Substitutions in a minibinder against a bacterial GIY-YIG domain-containing protein

Our target was a GIY-YIG domain-containing protein from bacteria, with this sequence: MFFAKRNAEARMPAQPPSDSFAAHRFNPLDIPTHLLERFEESPLLNFPPAAAPAETGIYGLSLRQELVYIGKAARGSNLKRRFAEHARKIGGRKNIKLSQMQCRFLVIAEEWVHYAEHHLIGHYKPEWNGSGFGSHIPGAGRPGIKGPATWDQKYPPK

The minibinder started with this sequence: SKKELIRIFLMLIRSGDFDDEQMHKLFALIDEALESDDEESLDKIGKKAEKLLEDVEKERKKQ

Predicted structure:
């Protein structure tokens, strides 16, 4: 019996990469005991990553492999969208190149992303959190602080 | 139960109705609930949450 047609079935059924993000999946009940370890064990990827899930979760952005930002993809958004938004913003700036950046992420149920983000920010205190990078609330600056956000001063538009 | 109490706190956080200081108090209550081993501790945590909500409402009425 000869399988003479490598194309006979139009395409072999691809195993769905149903878990191509297996190393990124995180059970939020593990936040108090394992969040930091699992975050640090998640794959470190070039930014923007070649693939990102359209799911809620938390992520870190690194510049020259140093963690600079912790963020979340909450209800109404997703990790894929958030990474695309950040890549467009950073790609339009001086003094920084996307080729210098990396990312990692965990897929977490949407109701937990705010709490998980809080935990990671509290631990790492990343430079870009609180700098104006991830914020777009006009006029919502801190009292007594004037002028453009610190991040925009460091990385001005091209 | 522990799970339901935490779910309520998560829904409050997600509502966006609280300032940063109030949000940090809610985060601390989740921390306490996750570490709790018994119903007495969970009841105390629930009462702390009720007091927080009462205090928030009082501050809003002053405006």
């Amino acid at each position: 019996m000869f399988f003479a047609k490598r194309n006979a079935e139009a395409r072999m059924p691809a195993q769905p990469p149903s878990d191509s993000f297996a190393a990124h999946r995180f059970n939020p009940l593990d936040i108090p005991t394992h969040l930091l370890e699992r975050f640090e064990e998640s794959p470190l990827l070039n930014f923007p990553p070649a693939a990102a899930p359209a799911e809620t979760g938390i992520y870190g952005l690194s510049l020259r492999q140093e963690l600079v930002y912790i963020g979340k993809a909450a209800r109404g958004s997703n990790l894929k969208r958030r990474f695309a938004e950040h890549a467009r913003k950073i790609g339009g700036r001086k003094n920084i190149k996307l080729s210098q950046m990396q990312c990692r992420f965990l897929v977490i149920a949407e109701e937990w992303v705010h709490y998980a983000e809080h935990h990671l920010i509290g631990h790492y205190k990343p430079e870009w959190n609180g700098s104006g990078f991830g914020s777009h609330i006009p006029g919502a600056g801190r009292p007594g602080i004037k002028g453009p956000a610190t991040w925009d001063q460091k990385y001005p538009p091209k | 139960s522990k799970k339901e109490l935490i779910r309520i706190f998560l829904m409050l956080i997600r509502s966006g109705d609280f300032d940063d200081e109030q949000m940090h108090k809610l985060f601390a209550l989740i921390d306490e609930a996750l570490e709790s081993d018994d119903e007495e501790s969970l009841d105390k945590i629930g009462k702390k949450a009720e007091k927080l909500l009462e205090d928030v409402e009082k501050e809003r009425k002053k405006q």

All structures and binding effects here were predicted rather than measured, so experiments might tell a different story.

The first candidate, L10K+I30W, was predicted to fall far short of the starting design. The binder's Leu10 had rested against the target's Glu111 and Trp112, and its Ile30 against the target's Tyr115. The variant could not be placed reliably. A charge beside the tryptophan or a bulky ring beside the tyrosine might each have been responsible.

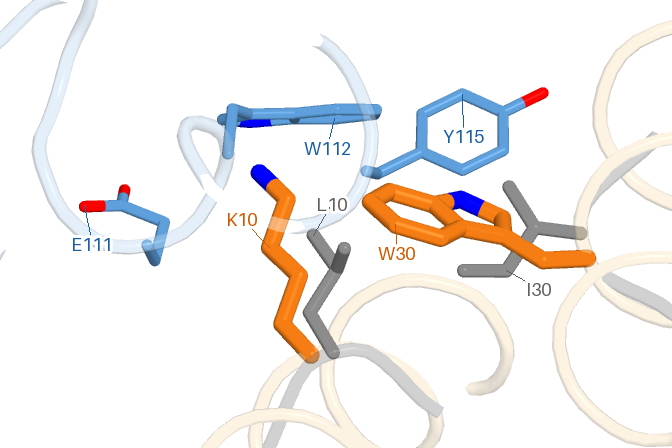
L10K+I30W is laid onto the earlier pose, with old side chains in gray, new ones in orange, and the target's Glu111, Trp112 and Tyr115 in blue. In every panel, a dashed line is a polar contact in that particular model; the text counts only contacts that most of the models share.

With F27L+L34Y, the modelled interaction was disfavored. The binder's Phe27 had touched the target's His114, Tyr115 and His118, while its Leu34 lay against the target's Pro32 and Tyr115. No dependable pose emerged, so we could only guess whether losing one ring or gaining the other mattered more.

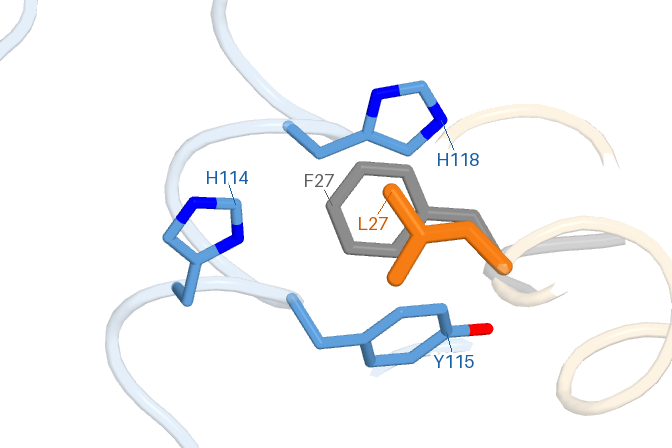
F27L is laid onto the earlier pose beside the target's His114, Tyr115 and His118.

The predicted effect of L10H+L34M on binding was negative. Histidine put a more polar group where the binder's Leu10 had met the target's Trp112, and methionine put a more flexible chain near the target's Pro32. Either could have loosened the packing, but the new contacts were uncertain.

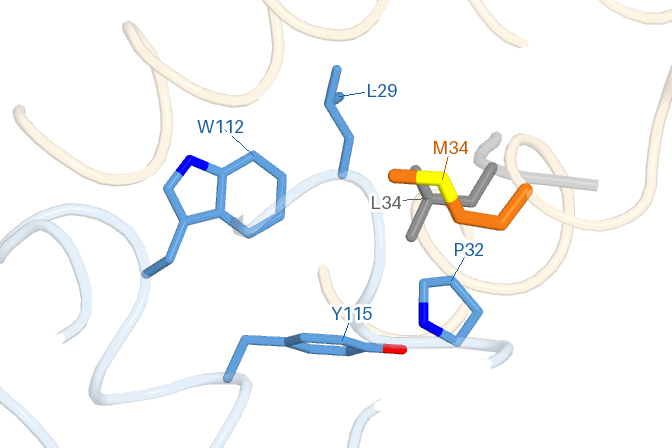
L34M is shown with the target's Leu29, Pro32, Trp112 and Tyr115.

On its own, F27H greatly weakened predicted binding and left no convincing pose. Histidine kept a flat ring at binder position 27, but a smaller and more polar one. The likely lesson was that the target's His114, Tyr115 and His118 needed the broad nonpolar face of phenylalanine.

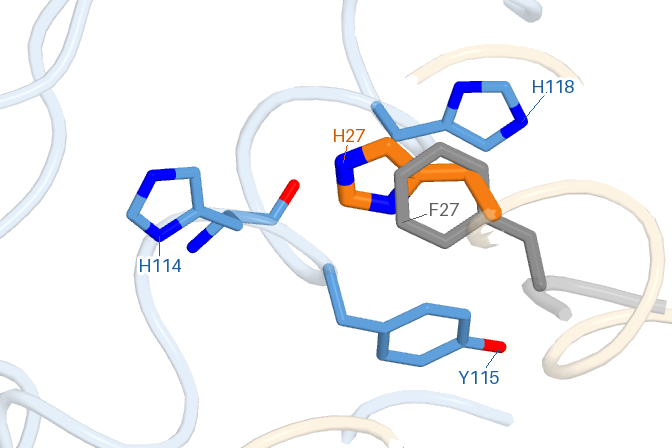
F27H is shown with the target's His114, Tyr115 and His118.

The R14K+L34R candidate was expected to bind much more weakly. The binder's Arg14 had formed a salt bridge with the target's Glu110 while lying against the target's like-charged Arg75. Lysine kept that positive charge, whereas arginine at binder position 34 brought a new one to a nonpolar contact. That made L34R the more natural suspect, although the substitutions came together and the pose was unresolved.

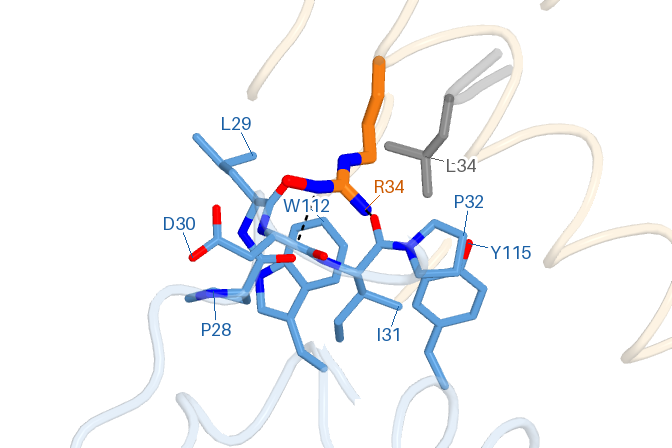
L34R is shown with the target's Pro28 through Pro32, Trp112 and Tyr115.

Next came I30L+E54K, which far outperformed the starting design in the predictions. The binder's Leu30 leaned on the target's Tyr115, just as isoleucine had, and position 54, on the binder's third helix, made no lasting target contact before or after. The contacts therefore did not explain the gain. Moving the side chain's branch away from the backbone might have improved the fit or steadied the helix, but Lys54 could also have helped indirectly. This became the current lead, and both substitutions were carried forward.

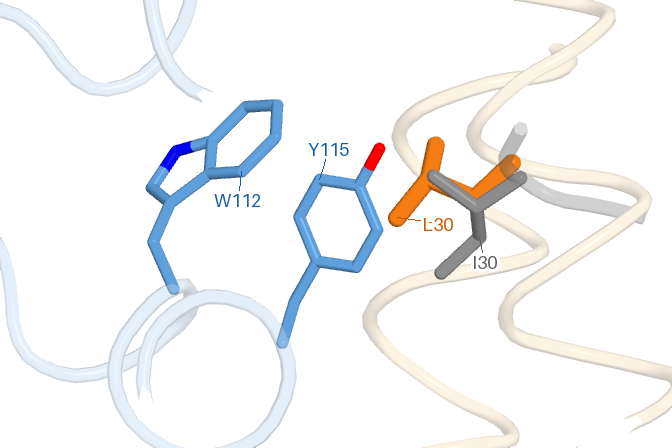
I30L is shown with the target's Trp112 and Tyr115.

Under L30P+D31G, the computed interaction was strongly disfavored. In the current lead, Leu30 and Asp31 both touched the target's Tyr115, and Asp31 made hydrogen bonds to that tyrosine and to the target's His119. The variant had no trustworthy pose. Glycine removed the hydrogen-bonding side chain, and proline next to glycine probably disrupted the binder's second helix as well.

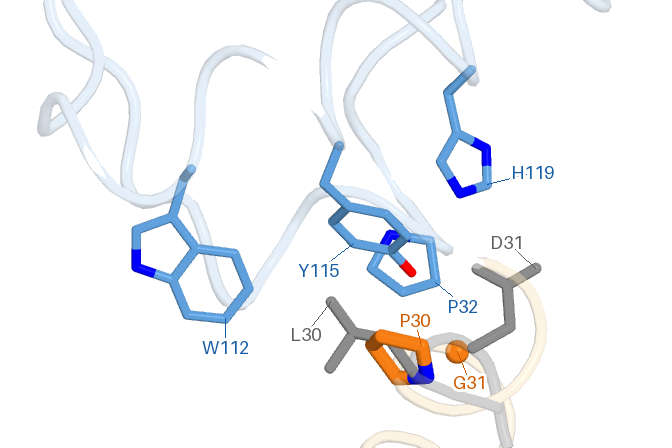
L30P+D31G is laid onto the earlier pose beside the target's Pro32, Trp112, Tyr115 and His119.

R14A+D31E had a large negative effect on predicted binding, and its placement was uncertain. Alanine at binder position 14 could not keep the salt bridge to the target's Glu110. Glutamate preserved the charge of the binder's Asp31 but reached one carbon further, perhaps spoiling the hydrogen bonds to the target's Tyr115 and His119. The two effects could not be separated.

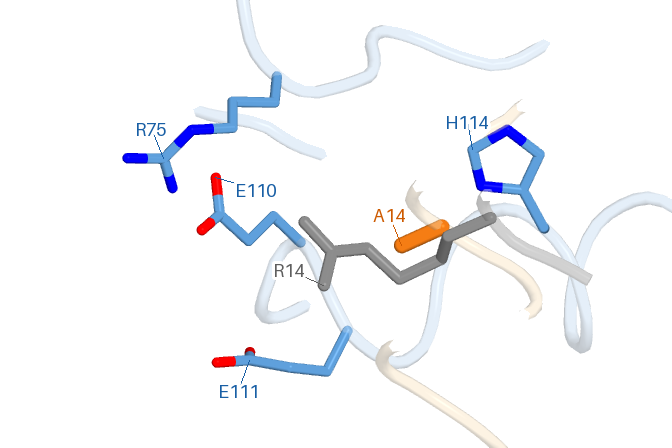
R14A is shown with the target's Arg75, Glu110, Glu111 and His114.

Putting D31F+L34V into the binder sharply weakened modelled binding. Phenylalanine could not supply the hydrogen bonds of the binder's Asp31, and valine was shorter than Leu34, which in the current lead reached the target's Pro32, Trp112 and Tyr115. With no reliable pose to inspect, both losses remained plausible causes.

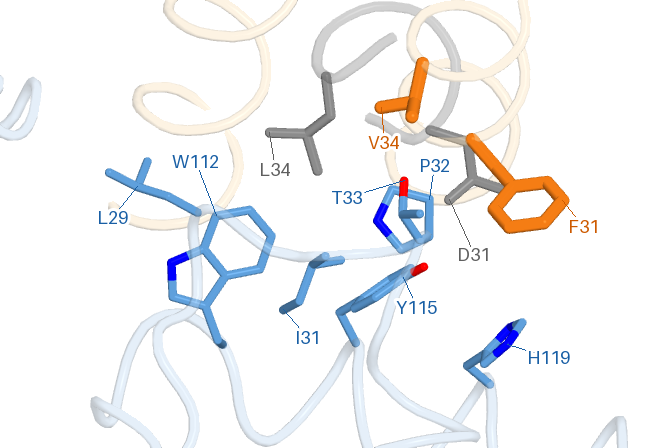
D31F+L34V is shown with target residues including Pro32, Trp112, Tyr115 and His119.

The L30M candidate was predicted to bind far more weakly than the current lead. Yet the binder's Met30 kept leucine's contact with the target's Tyr115 and also reached the target's Trp112. Touching more of the target was evidently not enough. Methionine's flexibility or shape might have carried a cost, but the contacts alone did not account for it.

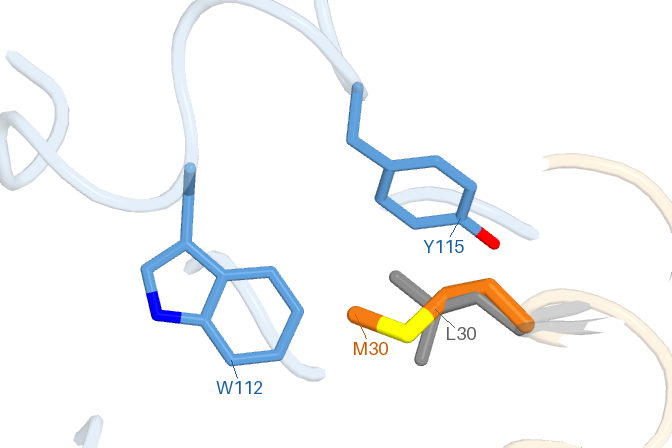
L30M is shown with the target's Trp112 and Tyr115, with the old binder laid onto the new pose.

F27T underperformed the current lead by a wide margin in the predictions. The binder's Thr27 still met the target's Tyr115 and His118 but no longer reached His114. Elsewhere, the binder's His24 lost touch with the target's His118, and its Leu34 with the target's Tyr115. This suggested that the large phenylalanine ring helped seat the whole second helix, consistent with the earlier result for histidine.

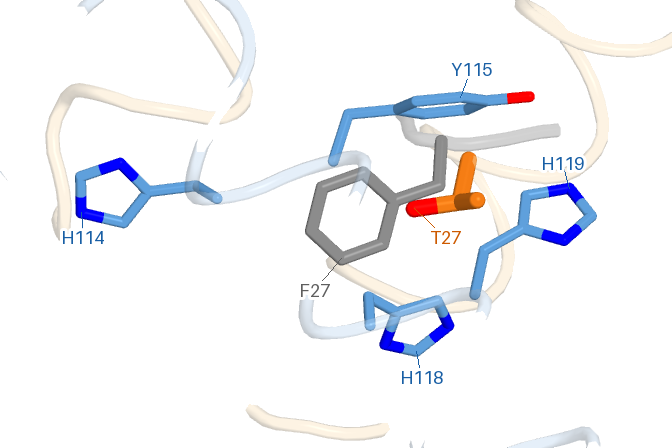
F27T is shown with the target's His114, Tyr115, His118 and His119.

With L30V, the modelled interaction was heavily disfavored. The binder's Val30 still touched the target's Tyr115, so no lost partner explained the drop. Valine, like the original isoleucine, branches right beside the backbone and suits a helix less well than leucine. Since the binder's Lys54 was still present, the result supported the idea that leucine itself mattered.

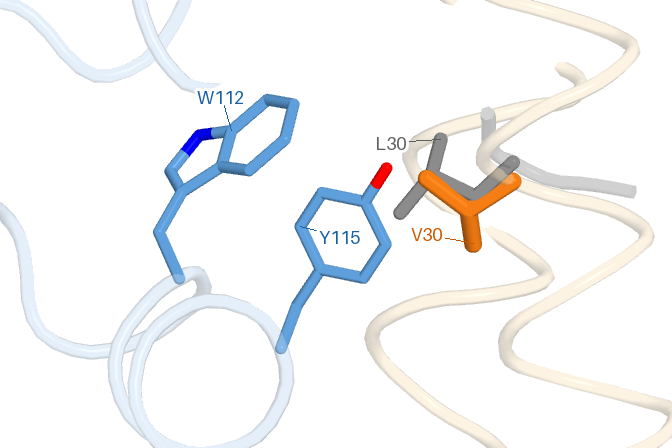
L30V is shown with the target's Trp112 and Tyr115.

The computed effect of L10Q+F27H on binding was strongly negative, and no clear pose was found. Both substitutions made nonpolar binder contacts more polar, one facing the target's Glu111 and Trp112, the other its His114, Tyr115 and His118. Because F27H alone had already been very costly in the starting design, we learned little about glutamine itself.

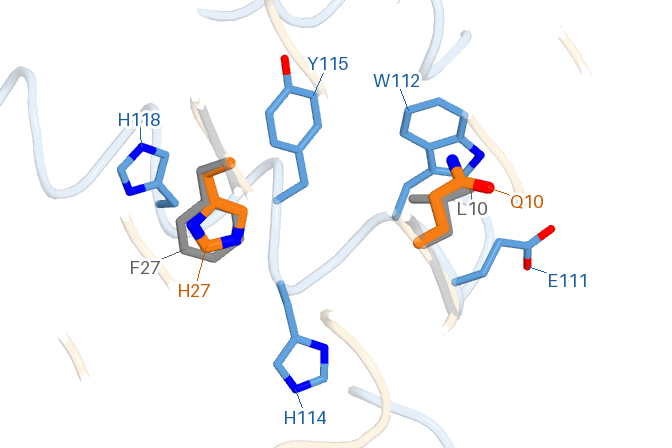
L10Q+F27H is laid onto the earlier pose beside the target's Glu111, Trp112, His114, Tyr115 and His118.

Introducing I13L+L30Y greatly reduced predicted binding. In the current lead, Ile13 only grazed the target's His114, while Leu30 sat against the target's Tyr115. A large ring with a hydroxyl might have been hard to accommodate at binder position 30, but the variant's pose was unsettled, and I13L could have contributed.

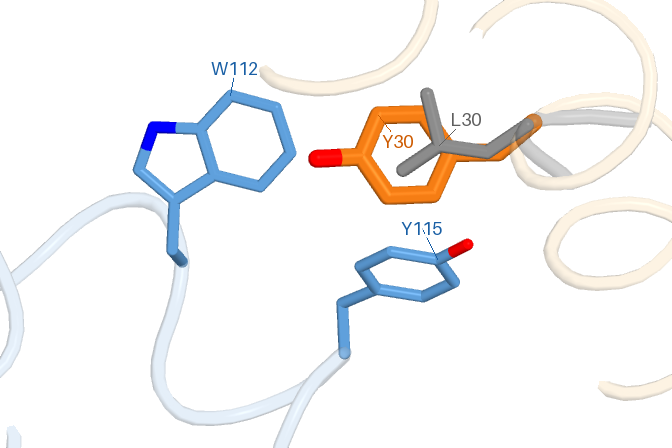
L30Y is laid onto the earlier pose beside the target's Trp112 and Tyr115.

The L30A candidate was expected to bind much more weakly, and it could not be positioned with confidence. Alanine is very comfortable in a helix, so helix preference alone seemed insufficient at binder position 30. A lone methyl group probably left too little surface to meet the target's Tyr115.

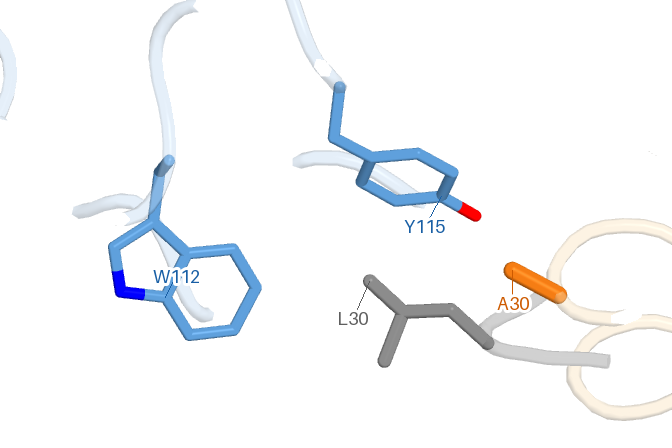
L30A is shown with the target's Trp112 and Tyr115.

L30F was predicted to trail the current lead, though less severely than the other single replacements of that leucine. The binder's Phe30 kept the contact with the target's Tyr115 and added one with Trp112, but the binder's His24 came away from the target's His118. Perhaps the ring supplied useful nonpolar surface while nudging the helix out of place. Leucine stayed.

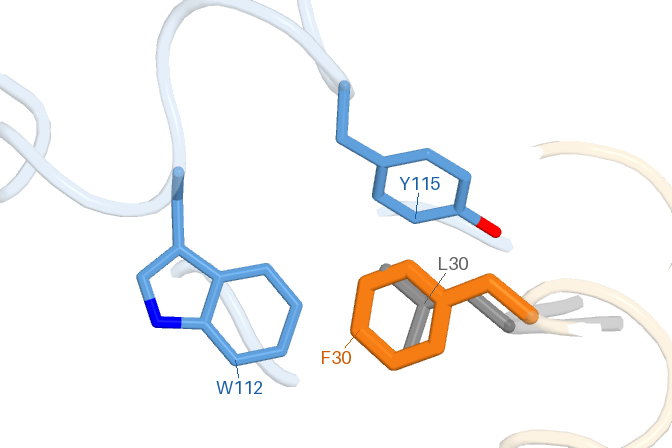
L30F is shown with the target's Trp112 and Tyr115.

Under R14N, the modelled interaction was favored. The binder's Arg14 had touched the target's Glu111 and formed a salt bridge with Glu110, but it had also held a positive charge near the target's Arg75. Asn14 gave up the salt bridge, stayed against Glu111 and made a hydrogen bond to its backbone. Relief from repulsion, together with that new bond, plausibly outweighed the loss. Alanine had also removed the charge, but it offered no such bond and had come paired with D31E. Asn14 was carried forward in the current lead.

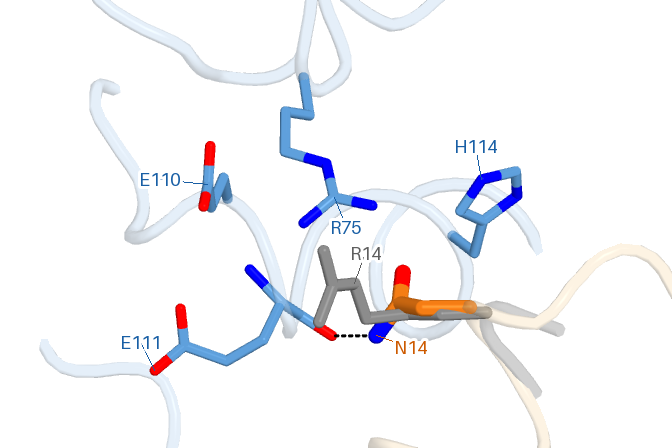
R14N is shown with the target's Arg75, Glu110, Glu111 and His114.

The predicted effect of L34I+K61R on binding was positive, and both substitutions were kept. The binder's Ile34 met the same target residues as leucine had, Pro32, Trp112 and Tyr115, while the neighboring binder residue Glu35 gained a contact with Pro32. Position 61, on the binder's third helix, had no persistent target contact as either lysine or arginine. A subtly better fit around Pro32 was one reasonable reading, but neither substitution was tested alone.

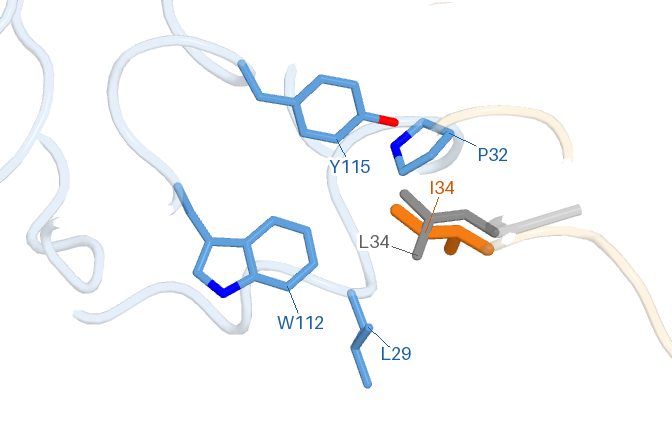
L34I is shown with the target's Leu29, Pro32, Trp112 and Tyr115.

The best design overall thus carried R14N+I30L+L34I+E54K+K61R. It was predicted to bind far better than the starting design, with a confidently modelled interface, and it had this sequence: SKKELIRIFLMLINSGDFDDEQMHKLFALLDEAIESDDEESLDKIGKKAEKLLKDVEKERRKQ

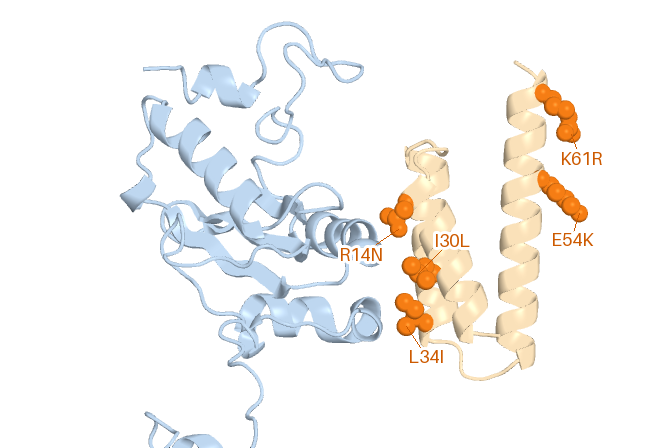
The whole final complex is shown with the target in pale blue, the binder in pale orange, and side chains that differ from the start as orange spheres.

So what did this target want from a binder? The predictions favored closely fitted nonpolar side chains on two helices, set against the target's Trp112, His114, Tyr115 and His118. On the binder's first helix, Ile6 and Leu10 covered Trp112 and Ile13 met His114, though none was varied alone. At binder position 14, near the target's Arg75, a neutral asparagine able to bond to the target's Glu111 backbone was preferred over arginine.

On the binder's second helix, the clearest preferences were for phenylalanine at 27 and leucine at 30. Aspartate at 31 supplied hydrogen bonds to the target's Tyr115 and His119, and isoleucine at 34, with Glu35 beside it, met the target's Pro32, although the evidence at 31 and 34 came only from paired substitutions. The predictions argued against smaller, more polar residues at 27, and against shorter, more flexible or aromatic ones at 30. More tentatively, they argued against polarity at 10, charge at 34, replacing Asp31, and putting helix breakers in the interface.